User: What surface does this antibody Fv cover on its target, a bacterial cytoplasmic protein?

Target: MAEPTNGEIRMDAANLYREESYTDLKAGTLRKLVPVKPDGTDDPARAPVFSVATQVMTPAGILPLSGEVAGAKTLEEAVAGFSAAIKQALADLREEMEAVQRERASQIVVPGRNTPPPPPDLLMR

Starting Fv: VH: QVQLVQSGAEVKKPGSSVKVSCKASGYAFEFSLFSWVRQAPGQGLEYLGYIDGVLGNTNYNDKFKGRVTITADKSTSTAYMELSSLRSEDTAVYYCAREILIVGLLEINVWGQGTMVTVSS VL: DVVMTQSPLSLPVTLGQPASISCRSSQSLLDSNGNTWLYWFQQRPGQSPRRLIYKVSNRASGVPDRFSGSGSGTDFTLKISRVEAEDVGVYYCMQQLHLPWTFGQGTKLEIK

Folding the sequences together gives this model.
Amino acid sequence: MAEPTNGEIRMDAANLYREESYTDLKAGTLRKLVPVKPDGTDDPARAPVFSVATQVMTPAGILPLSGEVAGAKTLEEAVAGFSAAIKQALADLREEMEAVQRERASQIVVPGRNTPPPPPDLLMR
Amino acid sequence: QVQLVQSGAEVKKPGSSVKVSCKASGYAFEFSLFSWVRQAPGQGLEYLGYIDGVLGNTNYNDKFKGRVTITADKSTSTAYMELSSLRSEDTAVYYCAREILIVGLLEINVWGQGTMVTVSS
Amino acid sequence: DVVMTQSPLSLPVTLGQPASISCRSSQSLLDSNGNTWLYWFQQRPGQSPRRLIYKVSNRASGVPDRFSGSGSGTDFTLKISRVEAEDVGVYYCMQQLHLPWTFGQGTKLEIK
Repeated sequence: MAEPTNGEIRMDAANLYREESYTDLKAGTLRKLVPVKPDGTDDPARAPVFSVATQVMTPAGILPLSGEVAGAKTLEEAVAGFSAAIKQALADLREEMEAVQRERASQIVVPGRNTPPPPPDLLMR
Repeated sequence: QVQLVQSGAEVKKPGSSVKVSCKASGYAFEFSLFSWVRQAPGQGLEYLGYIDGVLGNTNYNDKFKGRVTITADKSTSTAYMELSSLRSEDTAVYYCAREILIVGLLEINVWGQGTMVTVSS
Repeated sequence: DVVMTQSPLSLPVTLGQPASISCRSSQSLLDSNGNTWLYWFQQRPGQSPRRLIYKVSNRASGVPDRFSGSGSGTDFTLKISRVEAEDVGVYYCMQQLHLPWTFGQGTKLEIK
């Protein structure tokens, strides 16, 4: 992200990606982040990034999970790495949730089957 | 294939304990919820409790007053249910059931073959 | 505890005819997110239960489309459009919103 100079949130034109989304309609989604130049053409100087996302419906509530597929260079490799990536995303989320719970003890209702889901950016990394 | 294989039948005396195992295969253990349900001869289904492989949380039916303990071992993909202070009315078939908690895979739910526990003097 | 009441408890059906099983909960099964946590299970003679329907109307993997679920709030129905011989068994509804999770009493489906 470009560093804002006056508190303004700005998109970093040097760090643009085209997102391609893939799903099997069951396990979750894969996103391929294809680097682009500011004019929208491919930027071959930067490597694509693959990420995974899914949702877990626990008795305590819905937990969105997302994370990168480490080392994947193709969609086939990203599919093969999906399981390991969502396991790591869960481990990371457990650590993050523990830290957030210590800082947000008041007024936070832990998400449950009968509780609204938390804001995405609180659980989505 | 997703399968659950339970330990064999047990005959126990009143006042003792029983621990039933439930070995899972297939999907990753940490995205599963394991439930334990029992069925006395000729009777309906009765829910005992669960262990959530995602957060590690357990919940127990208060009817059993802390006599039920549900645990899991990720390294062996095995869930366990222990029922203590056994009584004759605990004679039942004990089932484990597995749900995959990933939203798109909720259609997946499998049951073990059941473990007969007989409590008699 | 949430009481789940099934009707009828015994259901003799002629092969090829429709069947309908009612399930009523003592509390709403609708959560604040719009999900309704009502499930149907089938237990064939001598077998473990299997889940037929999750969240009111969604068929589980491998369940024939002659099975359908409907309902909302506290009143739910399982329908079999044409009963086949393999459908003999006991059917249970179950709620998974209010702890402890509870089953209905069961409905025994038989071929007359």

Reply: It covers the strand around Met57, a helix bearing Leu90 and Arg94, the Lys26 loop, and Arg113 through Thr115. All structures and binding outcomes here are computer predictions, not measurements. Binder residues carry HC (heavy chain) or LC (light chain); unlabelled residues are the target's. Numbering is sequential along each chain.

User: Would changing HC leucine 105 to tryptophan and LC asparagine 33 to threonine give me a better binder?

Reply: No, a worse one is predicted. The tryptophan keeps leucine's contact with Lys26 and adds Ala27, but the threonine loses asparagine's hydrogen bond to the Thr115 backbone. That loss may outweigh the added packing.

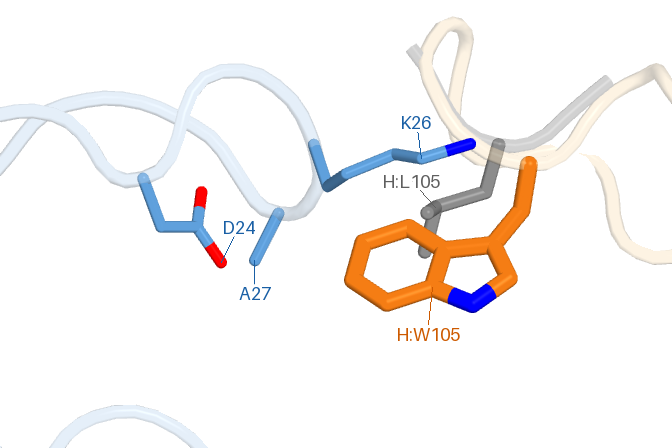
HC leucine 105 to tryptophan near Lys26 and Ala27, with the old side chain gray, the new orange and target residues blue. These views use one predicted model apiece and draw its polar contacts as dashes; the text follows the consensus of the predictions, so the two can differ.

User: How does HC leucine 101 to tryptophan with LC tryptophan 37 to leucine rank against the start?

Reply: The start is predicted to bind far more strongly. HC Leu101 pairs backbones with Met57 and packs against it, while LC Trp37 touches Met57 and Arg113. The variant cannot be placed reliably, perhaps because exchanging these sizes spoils the fit around Met57.

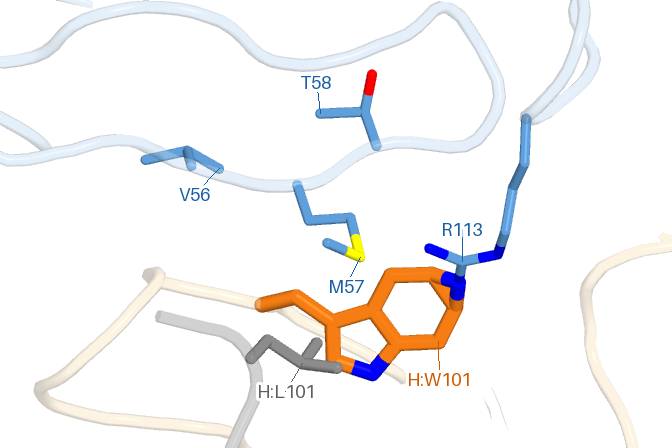
HC leucine 101 to tryptophan, beside Val56, Met57, Thr58 and Arg113.

User: Is HC tyrosine 50 to aspartate with LC asparagine 33 to leucine an improvement?

Reply: No, a predicted regression. The aspartate loses tyrosine's contact with Pro59, and the leucine side chain cannot hydrogen-bond to Thr115. HC Leu33 and LC Trp101 also leave Pro59, and LC Trp37 leaves Met57, suggesting wider loosening.

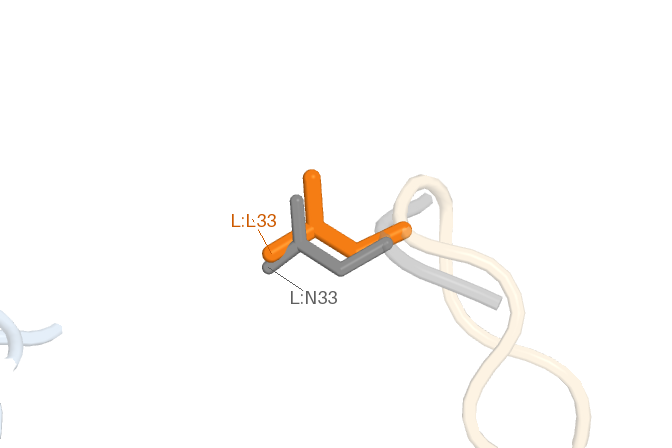
LC asparagine 33 to leucine, with the old binder overlaid on the new pose.

User: Would I gain by changing HC phenylalanine 31 to serine, HC isoleucine 102 to threonine and HC valine 103 to asparagine?

Reply: No, expect a far worse binder, with no dependable pose. The phenylalanine nestles among Val56, Leu65, Ile86, Lys87 and Leu90; the isoleucine touches Ala27, and the valine Gln55 and Met57. Polar replacements probably suit this largely greasy surface poorly.

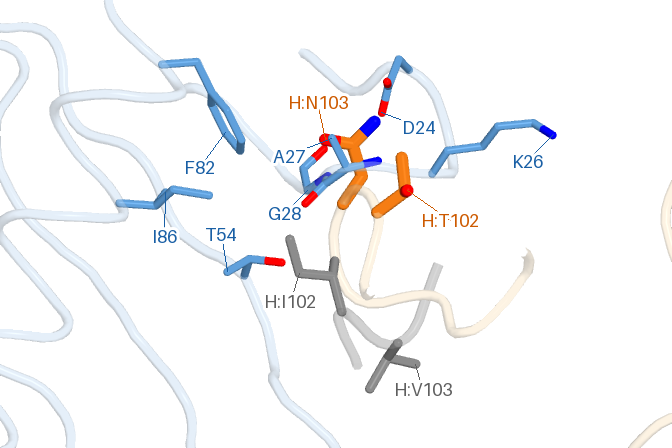
HC valine 103 to asparagine and HC isoleucine 102 to threonine, overlaid on the earlier pose near Ala27, Thr54 and Ile86.

User: Where do HC leucine 33 to tyrosine, HC leucine 105 to glutamine and LC glutamine 96 to aspartate rank together?

Reply: Far below the start in predicted binding. The leucines contact Pro59 and Lys26 respectively, and the LC Gln96 backbone hydrogen-bonds to Arg113. With no trustworthy structure for the variant, the cause is unclear.

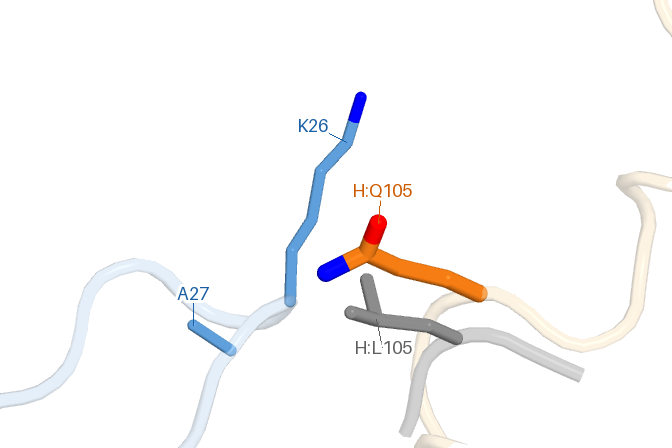
HC leucine 105 to glutamine, beside Lys26 and Ala27.

User: Does HC aspartate 52 to glutamate with HC isoleucine 102 to leucine improve binding?

Reply: Yes, an improvement is predicted, and both changes carry forward. The aspartate grazes Thr58 and Pro59, whereas glutamate makes no lasting contact. The leucine trades Ala27 for glancing contacts with Thr54, Gln55, Val56 and Ile86. Elsewhere, LC Asn33 gains Ile62, while HC Glu30 loses Lys87, HC Val54 loses Leu90 and HC Leu105 loses Lys26. These contacts don't readily explain the gain.

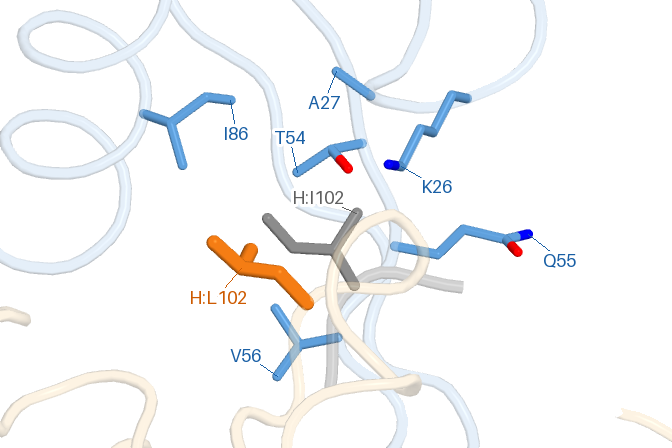
HC isoleucine 102 to leucine, among Ala27, Thr54, Gln55, Val56 and Ile86.

User: Would HC glycine 53 to isoleucine, HC leucine 101 to valine and HC glutamate 107 to glutamine make a better binder?

Reply: No, a far worse one in the prediction, which finds no convincing placement. Glutamine cannot keep glutamate's salt bridge to Lys26. The branched replacements might also disturb backbone hydrogen bonds from HC Gly53 to Arg94 and HC Leu101 to Met57.

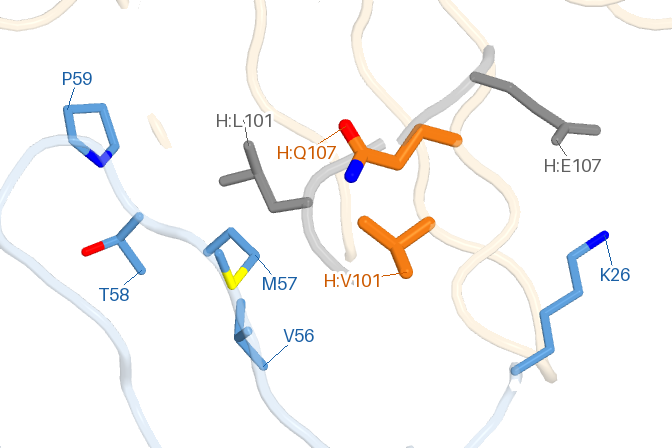
HC leucine 101 to valine and HC glutamate 107 to glutamine, overlaid on the earlier pose near Lys26 and Met57.

User: Rank HC tyrosine 50 to tryptophan, HC leucine 102 to isoleucine and HC leucine 106 to glutamate against the best design so far.

Reply: The best design so far has the stronger modelled binding. The tryptophan loses Pro59, the isoleucine returns to Ala27, and the glutamate still touches Met57, though charge probably suits that nonpolar neighbor less. The binder shifts, bringing HC Ala28 onto Lys87 but losing other contacts with Pro59, Ile62 and Met57.

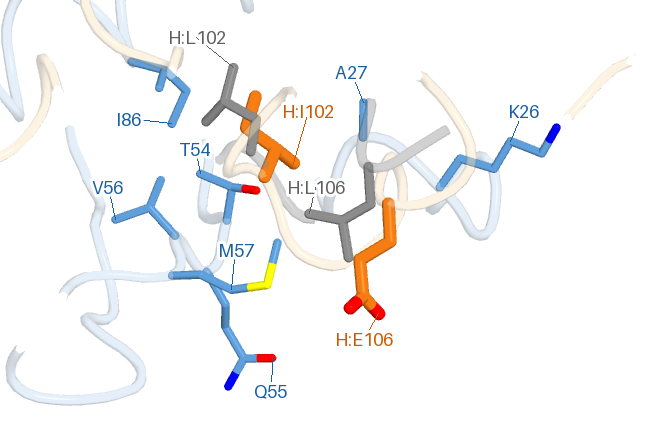
HC leucine 102 to isoleucine and HC leucine 106 to glutamate, near Ala27, Gln55 and Met57.

User: Is HC phenylalanine 31 to aspartate with LC lysine 55 to tryptophan an improvement?

Reply: No, a large computed regression, leaving the pose uncertain. The lysine only brushes Met57, while the phenylalanine sits between strand and helix. Putting charge into that hydrophobic patch is a plausible cause, though not an isolated one.

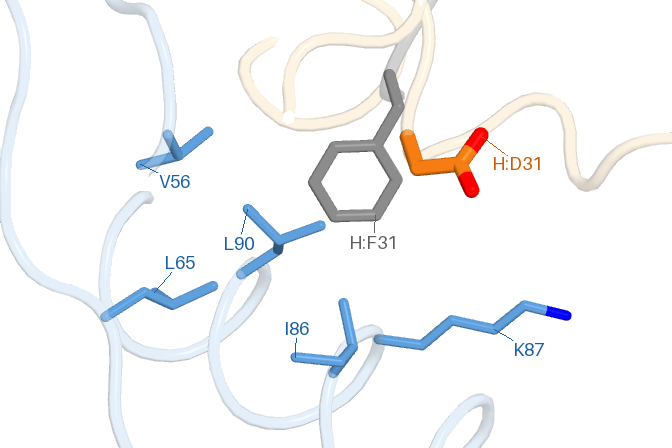
HC phenylalanine 31 to aspartate, among Val56, Leu65, Ile86 and Leu90.

User: Would ordering HC glutamate 30 to lysine, HC glutamate 107 to tyrosine and LC asparagine 33 to glutamine get me a better binder?

Reply: No, it is predicted to be far worse and has no reliable pose. The original residues contact Leu90, Lys26 and Ile62 respectively. Removing the Lys26 salt bridge and adding positive charge near Arg94 could both hurt.

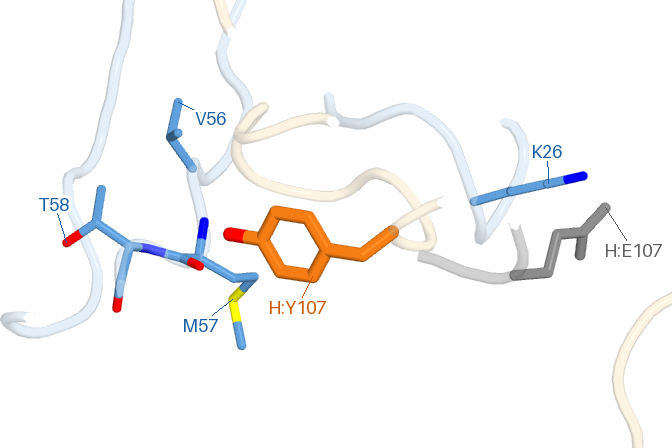
HC glutamate 107 to tyrosine, overlaid on the earlier pose near Lys26 and Met57.

User: How does a design with HC phenylalanine 31 to valine, HC leucine 101 to tryptophan and HC valine 103 to isoleucine compare?

Reply: Its predicted binding is far weaker. The tryptophan and isoleucine keep their backbone bonds to Met57 and Gln55, the former adding Thr58 and Pro59, the latter Ile62. But the new valine only skims Ile86 and Leu90, and surrounding contacts rearrange, with HC Leu106 leaving Met57. Extra strand packing apparently cannot make up for these losses.

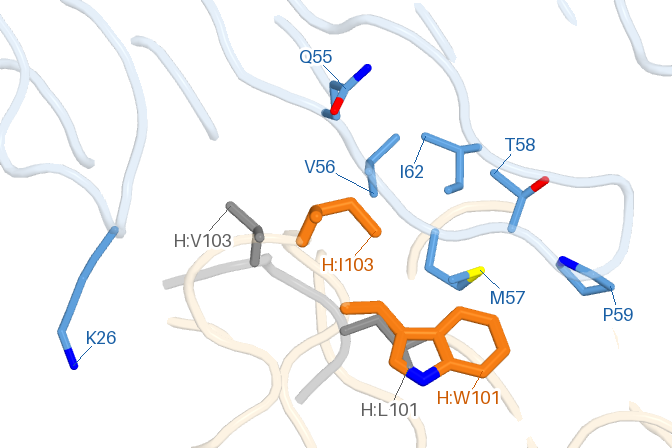
HC leucine 101 to tryptophan and HC valine 103 to isoleucine, near Gln55, Met57, Pro59 and Ile62.

User: Do HC glutamate 30 to aspartate, LC serine 32 to threonine and LC tryptophan 37 to tyrosine improve binding?

Reply: Yes, predicted binding improves, and all three carry forward. The aspartate keeps the Leu90 contact and gains a salt bridge with Arg94. LC position 32 has no stable contact just before or after this change, and the tyrosine only grazes Met57, where tryptophan packs. The shorter acid may align better with Arg94, but its contribution isn't isolated.

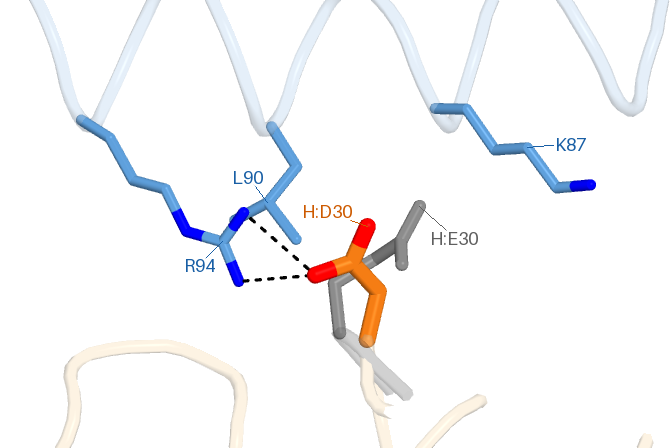
HC glutamate 30 to aspartate, beside Lys87, Leu90 and Arg94.

User: Would HC phenylalanine 31 to lysine, HC valine 103 to threonine and LC lysine 55 to glutamate give me something better?

Reply: No, expect far worse binding, with no clear placement. Charge replaces the ring facing Val56 and Leu65, a hydroxyl enters the packing against Gln55 and Met57, and a charge flips beside Met57. Lost hydrophobic contact is a likely cost.

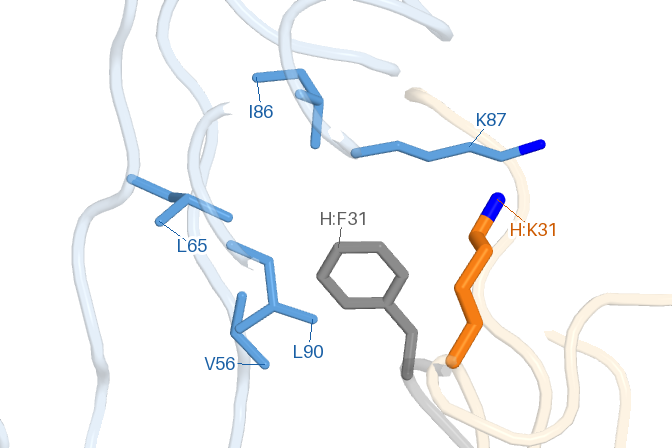
HC phenylalanine 31 to lysine, overlaid on the earlier pose among Val56, Leu65, Lys87 and Leu90.

User: Which binds more strongly, HC phenylalanine 31 to isoleucine with HC valine 54 to tyrosine, or the best design so far?

Reply: The best design so far, by a wide predicted margin. The variant's pose is unresolved. Isoleucine is hydrophobic but may not fill the ring's space, and tyrosine may crowd the spot where valine touches Val56 and its backbone bonds to Arg94.

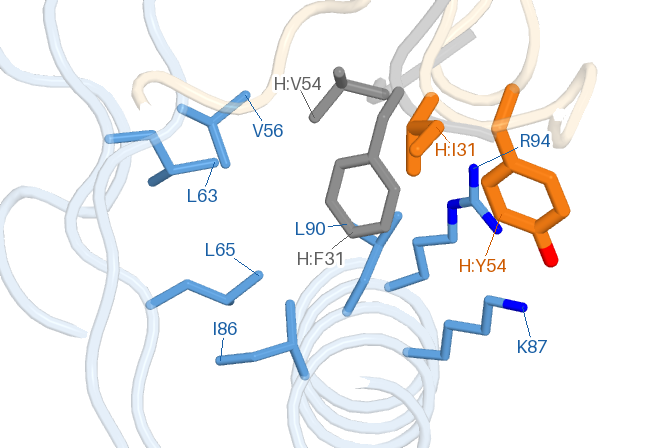
HC valine 54 to tyrosine and HC phenylalanine 31 to isoleucine, overlaid on the earlier pose near Val56, Leu90 and Arg94.

User: Is HC leucine 33 to valine with HC valine 103 to tyrosine an improvement?

Reply: No, a large predicted regression, without a credible pose. The shorter valine may fall short of Pro59, and tyrosine may be too bulky against Gln55 and Met57.

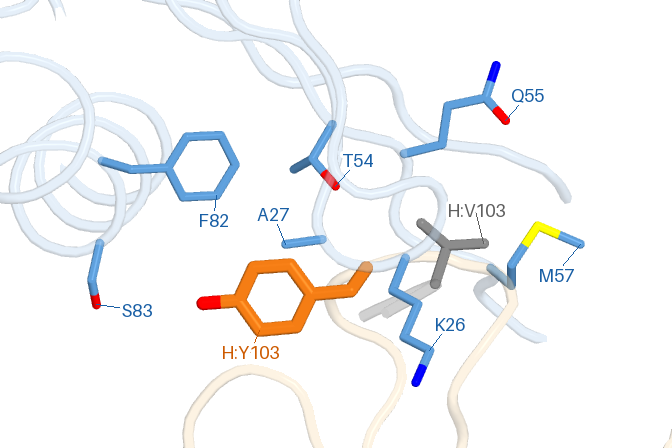
HC valine 103 to tyrosine, near Lys26, Gln55 and Met57.

User: Which design is best overall?

Reply: The one combining HC Asp30, HC Glu52, HC Leu102, LC Thr32 and LC Tyr37, predicted to bind far better than the start.

Final Fv: VH: QVQLVQSGAEVKKPGSSVKVSCKASGYAFDFSLFSWVRQAPGQGLEYLGYIEGVLGNTNYNDKFKGRVTITADKSTSTAYMELSSLRSEDTAVYYCAREILLVGLLEINVWGQGTMVTVSS VL: DVVMTQSPLSLPVTLGQPASISCRSSQSLLDTNGNTYLYWFQQRPGQSPRRLIYKVSNRASGVPDRFSGSGSGTDFTLKISRVEAEDVGVYYCMQQLHLPWTFGQGTKLEIK

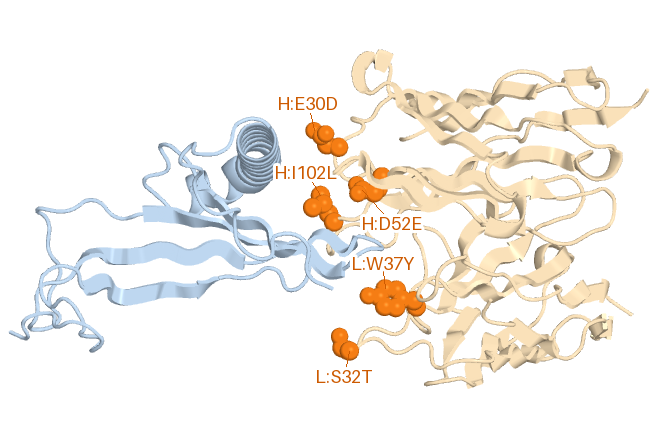
The final complex, with the target pale blue, the binder pale orange and changed side chains as orange spheres.

User: What does this target want from a binder?

Reply: The predictions favor an aromatic HC Phe31 between strand and helix, with aliphatic HC Leu101 and HC Val103 pairing backbones with Met57 and Gln55. HC Leu106 covers Met57, while HC Leu33, HC Tyr50 and LC Trp101 offer nonpolar surfaces to Pro59. Acids meet basic residues: HC Glu107 pairs with Lys26 and HC Asp30 with Arg94, which also bonds to the backbones of HC Gly53 and HC Val54.

They favor conservative changes around this core, and argue against shrinking or charging HC Phe31, enlarging the strand-pairing residues or neutralizing HC Glu107. Every design combines changes, so these individual preferences remain inferences.